Substitutions in a minibinder against a RiboL-PSP-HEPN protein

The target is the RiboL-PSP-HEPN domain-containing protein of Actinorugispora endophytica.

Target sequence: MNHAVVLRLASEFQGFSRQLHTESLDFLKGRLLPGQPQFWTYLLVPYTKASILNTGNATAKALAEDFGLFGVLLWEKLRQTYPGQVDAWRRELNWLNKARNALAHEDYNQLVKLTADSVSIDDARARKWKTVLDELTEGIDRIVGDHFGIVFGVRPW

Starting binder sequence: MSAVERLINSTTNPKARVLLELLRDLQQLDERVASGSISDEDAGRAIVEIADRFDRRRDEAKAAEQ

Modelled complex:
């Protein structure tokens, strides 16, 4: 049983997501009007201040909304780039976040519901979530970097 | 046609289009500032106009969603 591993995986992916979003904003600030930094505070900070990634789990919805601030349709682009994989990634991410919340809050009824859906928190599932998160991380990084590469002619990373 | 204009033209999502239009407008202004073809005073006015247009278009896209 790997409750600590599951909590760690969810936390690491949340950290990755927040960091990528911050690096994206920093890239924009460095590429657009670099001599006018006060206007970036005016233009971007008010609506990024309510960023869902900064205040909650890295859910499919939070990723779509926060990276959507850069004009990219994240899940649509992921599905185009990785056909046949993205629906499974999204489903596993949803289950991971439910498991993480159940473990963090000691919600044993929710853990029973997950097991009834064949989502047992065991070594095999933890390894599957690690693989899914690694693939999703690489995919998100590629889609966001490709988007900025198209818009600015140079990739941020 | 620029790459960002091609993205704008192909995007069917109104919220995404508004954000891409903001990026295009800021890119165009940045080019004018970098080339010296716009004064600092005029660049300041242009930024306010870009921000006002973005706020209006964002609110319109939100309203249309409901």
């Amino acid at each position: 049983m790997n409750h600590a591993v599951v909590l760690r995986l969810a936390s690491e992916f949340q950290g990755f997501s927040r960091q990528l979003h911050t690096e994206s904003l920093d890239f924009l600030k460095g590429r657009l009007l670099p001599g006018q930094p006060q206007f970036w505070t005016y233009l971007l900070v008010p609506y990024t201040k309510a960023s869902i990634l900064n205040t909650g789990n890295a859910t499919a919805k939070a990723l779509a909304e926060d990276f959507g601030l850069f004009g990219v349709l994240l899940w649509e682009k992921l599905r185009q780039t990785y056909p046949g994989q993205v629906d499974a990634w999204r489903r596993e991410l949803n289950w991971l976040n439910k498991a993480r919340n159940a473990l963090a809050h000691e919600d044993y009824n929710q853990l029973v519901k997950l097991t009834a859906d064949s989502v047992s928190i065991d070594d095999a599932r933890a390894r599957k979530w690690k693989t899914v998160l690694d693939e999703l991380t690489e995919g998100i990084d590629r889609i966001v970097g490709d988007h900025f590469g198209i818009v600015f002619g140079v990739r941020p990373w | 046609m620029s790459a960002v204009e091609r993205l704008i033209n192909s995007t069917t999502n109104p919220k995404a289009r508004v954000l891409l239009e903001l990026l295009r407008d800021l890119q165009q202004l940045d080019e004018r500032v970098a080339s010296g073809s716009i004064s600092d005073e005029d660049a300041g006015r242009a930024i306010v106009e870009i921000a006002d247009r973005f706020d209006r278009r964002r609110d319109e896209a939100k309203a249309a969603e409901q």

All structures here, and every gain, loss or tie in binding, are computed rather than measured.

Trial 1. Problem: What does A16V/Q27H/L29A/V33I do to the starting binder, the first working design? Solution: Predicted affinity falls. These helix 2 positions originally touch target Leu73 (binder Ala16), Leu32 and Phe152 (binder Gln27), and Leu33 (binder Leu29 and Val33). Gln27 also hydrogen-bonds to the target's Val151 backbone. The variant cannot be placed reliably, so its contacts are unknown, though alanine at 29 would offer less nonpolar surface.

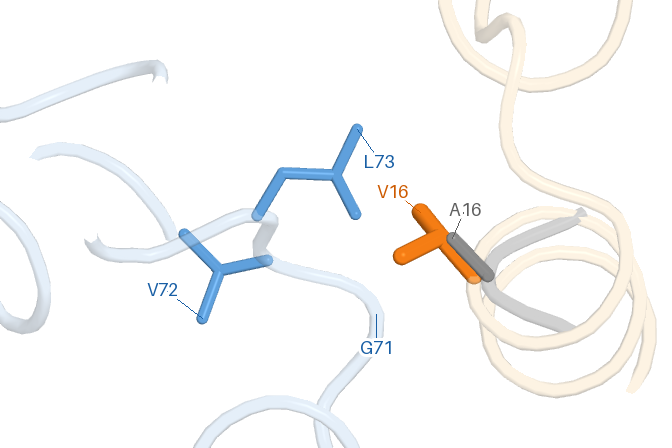
A16V (old side chain gray, new orange) near target Gly71, Val72 and Leu73 (blue), with the variant overlaid on the earlier pose. Throughout, dashed lines are the polar contacts of just the one model drawn; the description keeps to bonds found in a majority of the models.

Trial 2. Problem: How does N13R/L19V/L23Q/F54L fare? Solution: Predicted binding is greatly reduced, with no dependable binding mode. In the working design, the binder's loop residue Asn13 meets target Leu73, Leu19 meets target Leu69, and Leu23 grazes target Leu28, Leu32 and Phe70. Binder Phe54 has no consistent partner. Shortening position 19 and making 23 polar may both suit these oily surroundings poorly.

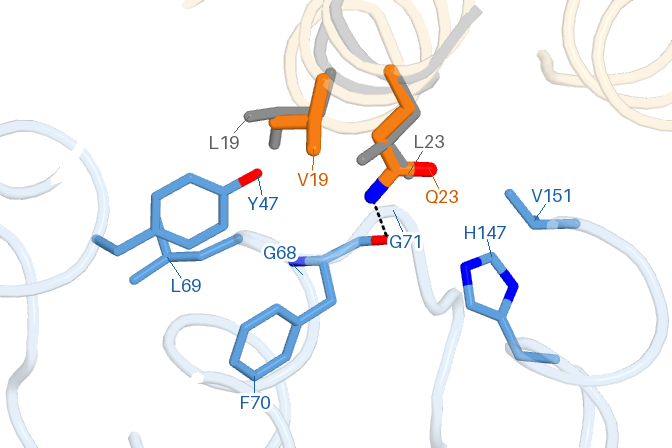
L19V and L23Q with target Tyr47, Leu69 and Phe70.

Trial 3. Problem: What follows from N13R/L22V/L23F/L26I? Solution: The variant scores far below the working design. Binder Leu26 had rested against target Leu32 and Leu43, with binder Leu22 just brushing target Tyr47. The helix 2 replacements remain hydrophobic, so shape may matter, but the pose is uncertain and Arg13 could share the blame.

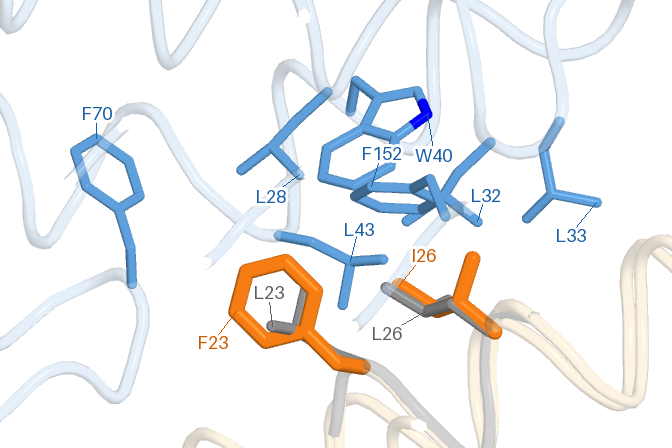
L23F and L26I, overlaid on the earlier pose, near target Leu28, Leu32, Leu43 and Phe70.

Trial 4. Problem: What is the effect of N13E/L26W/L29F/V33I? Solution: This is expected to be a weaker binder. Its positions 26, 29 and 33 previously covered target Leu32, Leu33 and Leu43 with aliphatic side chains. Large rings might crowd that patch, and Glu13 puts a charge where asparagine met target Leu73. No trustworthy pose emerges to test either idea.

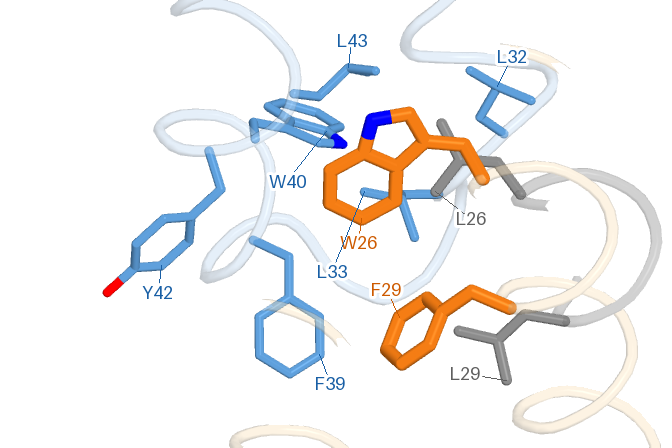
L26W and L29F with target Leu32, Leu33, Phe39 and Leu43.

Trial 5. Problem: What does L7F do alone? Solution: Predicted affinity drops. Leu7, in binder helix 1, lies against target Ile150, whereas the variant has no well-defined placement. A broad, rigid ring may fit this spot less well than leucine.

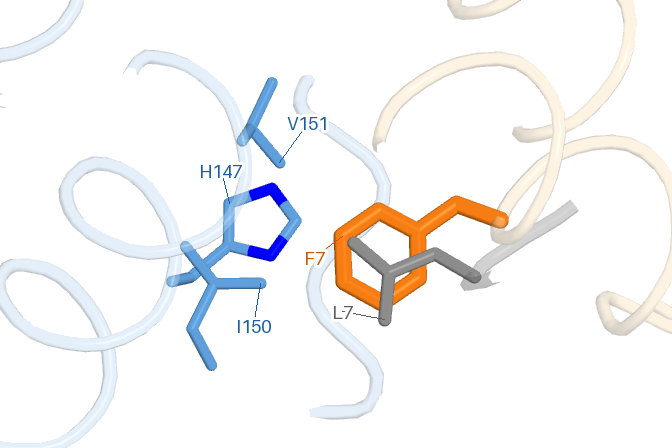
L7F beside target His147, Ile150 and Val151.

Trial 6. Problem: How does A3L/L20R/L26D/I47F compare? Solution: Predicted affinity falls steeply, and the pose becomes unreliable. Binder Ala3 had touched target Ile150, Leu20 target Gly71, and Ile47 target Leu33 and Phe39. Asp26 is a plausible culprit, since burying a carboxylate against target Leu32 and Leu43 would be costly, but it is not tested alone.

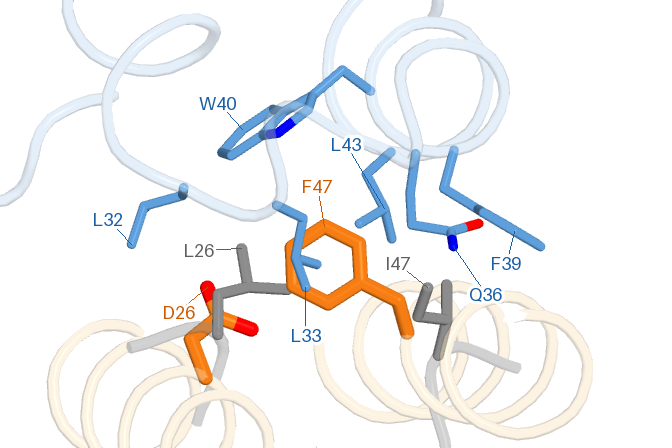
I47F and L26D, overlaid on the earlier pose, near target Leu32, Leu33, Phe39 and Leu43.

Trial 7. Problem: What comes of L19M/G44W? Solution: Predicted binding is greatly improved, and this becomes the working design. In binder helix 3, Gly44 hardly reached target Phe39, while Trp44 spreads over target Gln38, Phe39 and Tyr42, probably burying aromatic surface. Met19 keeps leucine's contact with target Leu69. Binder Leu22, Leu23 and Ile47 also settle against target Tyr47, Leu28 and Tyr42, respectively.

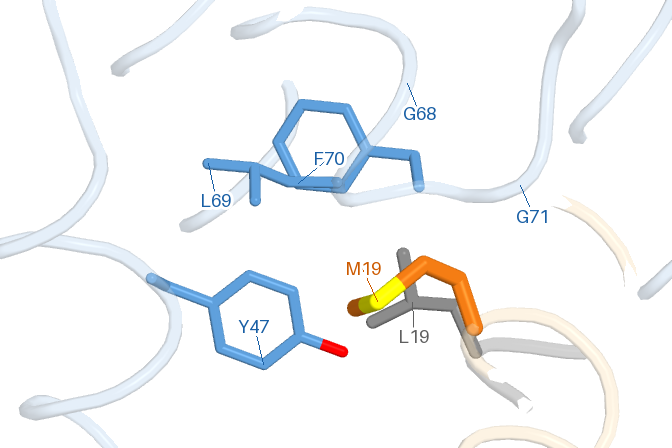
L19M with target Tyr47, Leu69 and Phe70.

Trial 8. Problem: What happens with the reversal M19L? Solution: It scores far below the working design, which keeps Met19. Methionine therefore contributes substantially when binder Trp44 is present. Both side chains touch target Leu69, so the contacts do not explain the gap. Methionine's longer, unbranched chain may simply fit better.

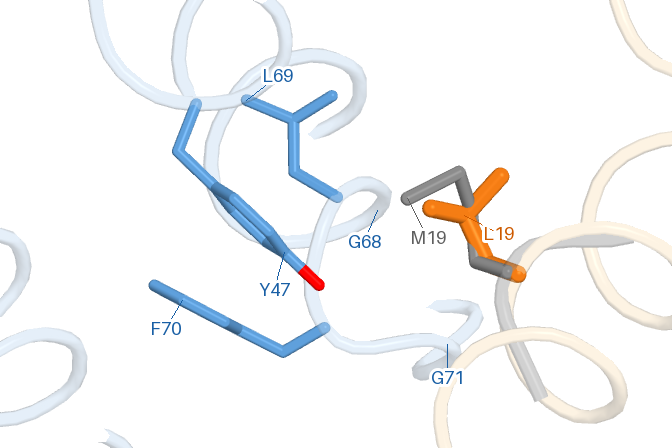
M19L with target Tyr47, Leu69 and Phe70.

Trial 9. Problem: How does D30N/A43M perform? Solution: A much weaker binder is expected. Binder Asn30 retains aspartate's contacts with target Leu32 and Leu33, including the backbone hydrogen bond, and adds a bond to the target's Arg31 backbone. Binder Met43, like alanine, touches target Phe39. However, binder Leu23 loses target Leu28, and Gln27 loses target Leu32. The lost packing may outweigh the added bond.

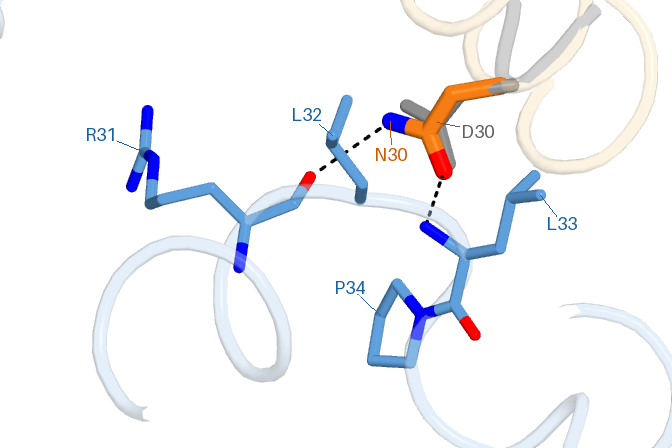
D30N with target Arg31, Leu32, Leu33 and Pro34.

Trial 10. Problem: Where does L7F/N13F/A16H/L23M leave the design? Solution: Predicted affinity falls sharply, with no credible pose. Rings replace binder Asn13 and Ala16, both next to target Leu73, and may crowd that loop. Binder Leu23, which touched target Leu28, also changes, and L7F was already unfavorable in trial 5.

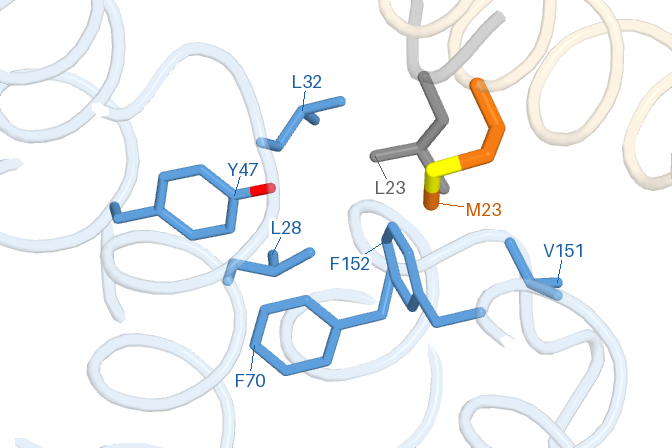
L23M among target Leu28, Leu32, Phe70 and Phe152.

Trial 11. Problem: What results from L7H/L20V/A51K/F54Y? Solution: Predicted binding is strongly reduced. Binder His7 still meets target Ile150 and adds a hydrogen bond to target His147, Val20 stays on target Gly71, and Lys51 reaches target Leu43 as well as Tyr42. But binder Tyr54 lacks the contact that phenylalanine makes with target Pro46 in the working design. Elsewhere, gains are mixed with losses at target Ile150, Leu32 and Gln36, leaving no clear cause.

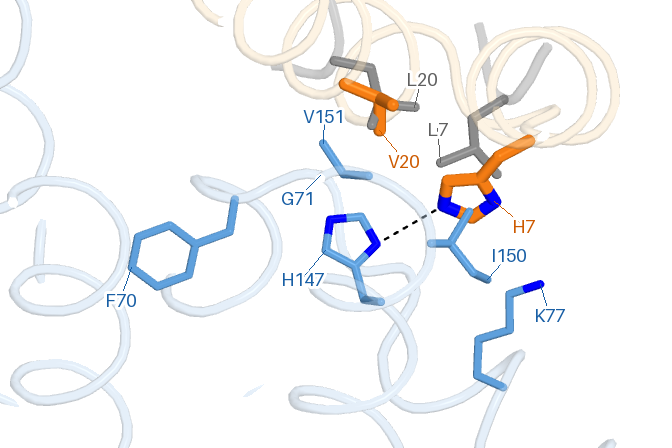
L7H and L20V with target Gly71, His147 and Ile150.

Trial 12. Problem: What does L7Q/L20Q do? Solution: The variant scores well below the working design and has no settled pose. The binder's leucines had covered target Ile150 and Gly71. Glutamine presumably pays for shedding water there without recovering comparable nonpolar contact.

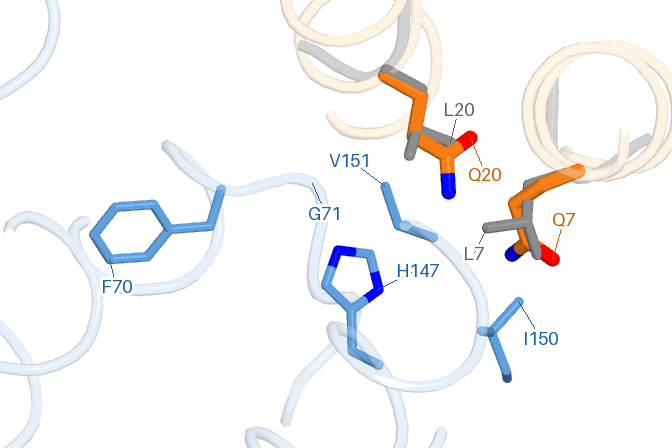
L20Q and L7Q with target Phe70, Gly71, Ile150 and Val151.

Trial 13. Problem: How does M19H/L20Q/L23S/A51R fare? Solution: Predicted affinity plunges, and the placement is uncertain. Polar groups replace the helix 2 side chains that met target Leu69, Gly71 and Leu28, probably spoiling a hydrophobic face. The effect of binder Arg51, replacing an alanine beside target Tyr42, cannot be separated out.

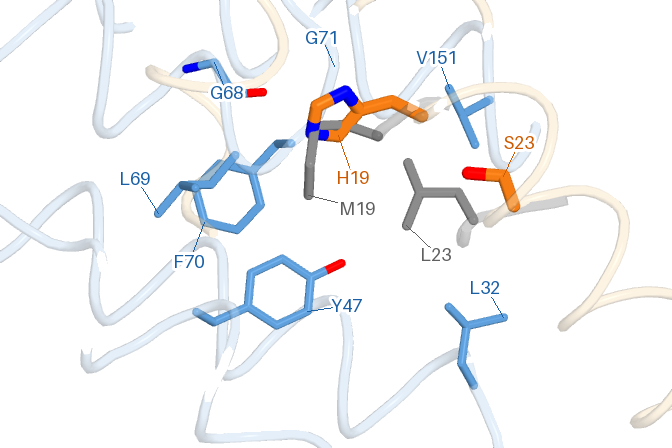
M19H and L23S, overlaid on the earlier pose, near target Leu32, Tyr47, Leu69 and Phe70.

Trial 14. Problem: What does A51K do by itself? Solution: Predicted affinity rises, and the substitution joins the working design. Lys51, in binder helix 3, touches target Tyr42 as alanine did, while binder Val33 loses target Gln36. No new partner explains the gain, though lysine's methylene chain may cover the ring more fully. Trial 11's loss thus probably involves its other substitutions.

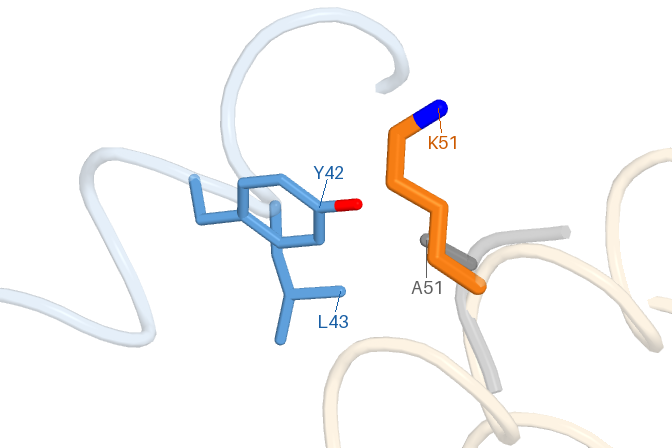
A51K beside target Tyr42 and Leu43.

Trial 15. Problem: What is the effect of A16N/V18A/L23I/Q27M? Solution: A stronger binder is expected, and all four helix 2 substitutions are carried forward. Binder Asn16 keeps target Leu73 and adds a hydrogen bond to the target's Gly71 backbone. Position 23 switches from target Leu28 to Phe70. Binder Met27 gives up glutamine's backbone bond and nestles against target Leu32, Val151 and Phe152, a setting suited to a nonpolar chain. Position 18 still has no regular contact. Binder Val33 regains target Gln36, while Leu7 leaves target Ile150. Credit belongs to the set.

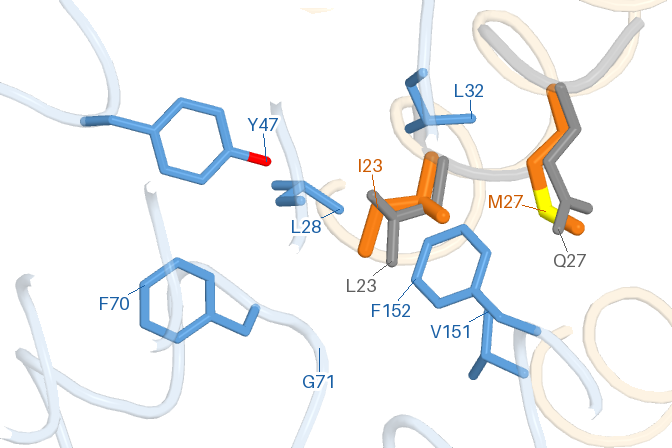
L23I and Q27M with target Leu32, Phe70, Val151 and Phe152.

Trial 16. Problem: How does D40T compare? Solution: Predicted binding is essentially unchanged, and the working design stands. Neither side chain at this helix 3 position consistently reaches the target, which probably explains the tie. Binder Phe54 loses target Pro46 without evident cost.

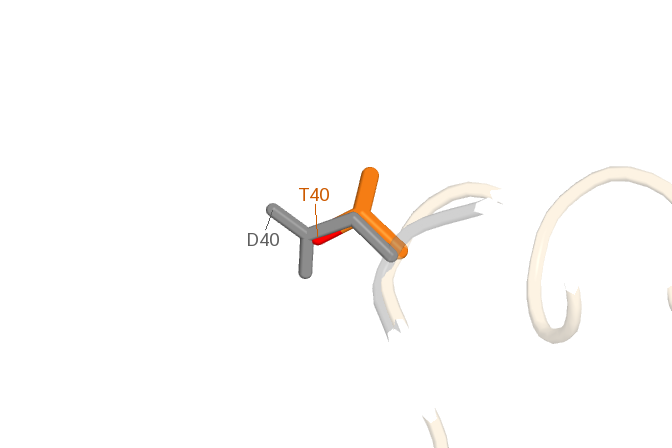
D40T, with no target residue close enough to draw.

Trial 17. Problem: What follows from L26R/D30Y? Solution: Predicted affinity falls a long way, and the binder adopts a different pose. Its Arg26 hydrogen-bonds to target Tyr42 and still touches Leu43, while its Tyr30 bonds to target Gln36 and Gln38 and leans on Phe39. Both abandon target Leu32, and position 30 loses the bond to the target's Leu33 backbone. The new polar contacts apparently cannot replace that anchorage.

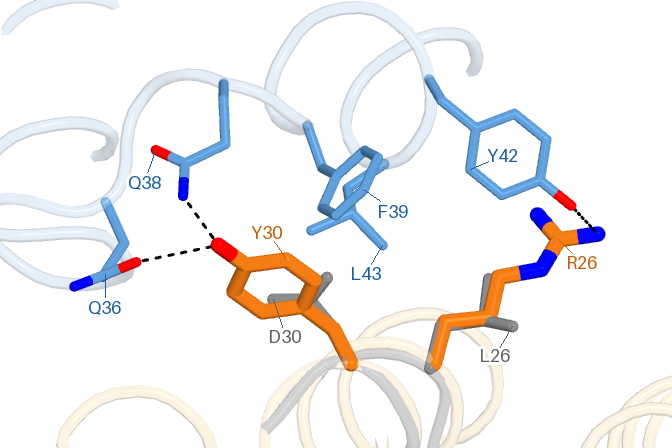
D30Y and L26R near target Gln36, Gln38, Phe39 and Tyr42, with the old binder overlaid on the new pose.

Trial 18. Problem: What comes of V48M/K62W? Solution: It scores about level with the working design and is not adopted. In binder helix 3, Met48 touches target Tyr42 just as valine does, and position 62 has no lasting contact before or after. The added bulk seems to find nothing new to cover.

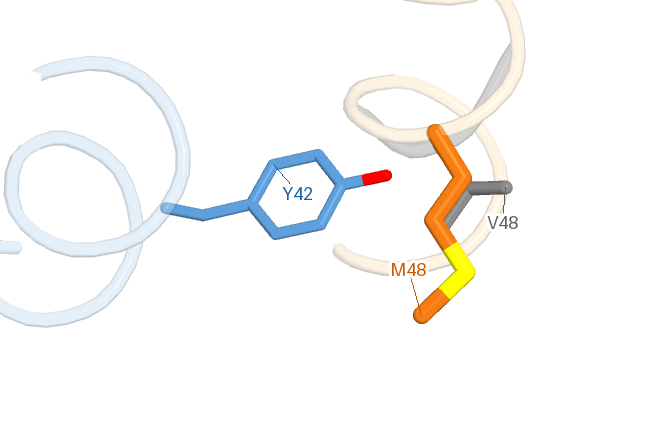
V48M beside target Tyr42.

Trial 19. Problem: What does L29K do? Solution: Predicted binding is severely reduced, with no reliable pose. Leu29, in binder helix 2, lies against target Leu33. A charged lysine is probably a poor substitute for that leucine-to-leucine contact.

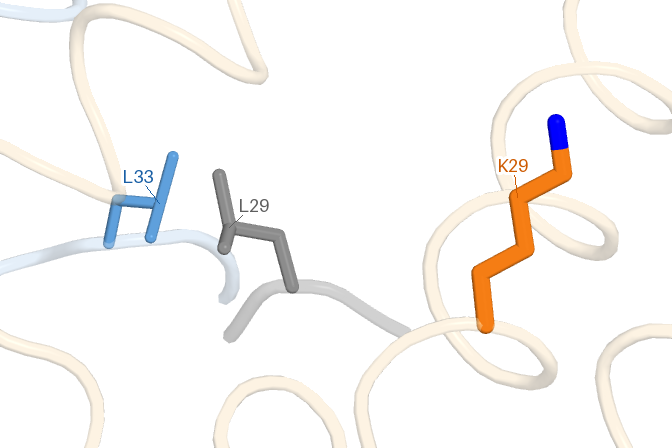
L29K beside target Leu33.

The best design overall comes from trial 15 and carries A16N/V18A/L19M/L23I/Q27M/G44W/A51K. It scores far above the start, with a confidently predicted interface.

Final binder sequence: MSAVERLINSTTNPKNRAMLELIRDLMQLDERVASGSISDEDAWRAIVEIKDRFDRRRDEAKAAEQ

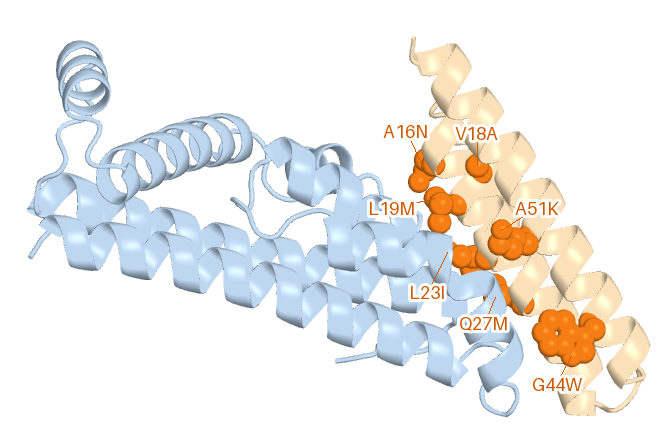
The final complex, with the target pale blue, the binder pale orange and side chains that differ from the start as orange spheres.

The predictions favor a largely hydrophobic face on binder helix 2. Met19, against target Tyr47 and Leu69, and Leu29, against target Leu33, are supported by single substitutions. Binder Leu20, Leu22, Ile23, Leu26 and Met27 complete the face over target Gly71, Tyr47, Phe70, Leu32, Leu43, Val151 and Phe152. Short polar side chains fit where they reach target backbone: binder Asn16 at Gly71 and Asp30 at Leu33.

On helix 3, the predictions favor covering target Phe39 and Tyr42 with a large aromatic at binder position 44, aliphatic residues at 47 and 48, and lysine at 51. Binder positions 40 and 62 appear tolerant. The models argue against leucine at 19, phenylalanine at 7, lysine at 29, and combinations that put polar or charged groups at 20, 23 or 26. Extra hydrogen bonds bring no predicted gain in variants that also give up packing on target Leu32.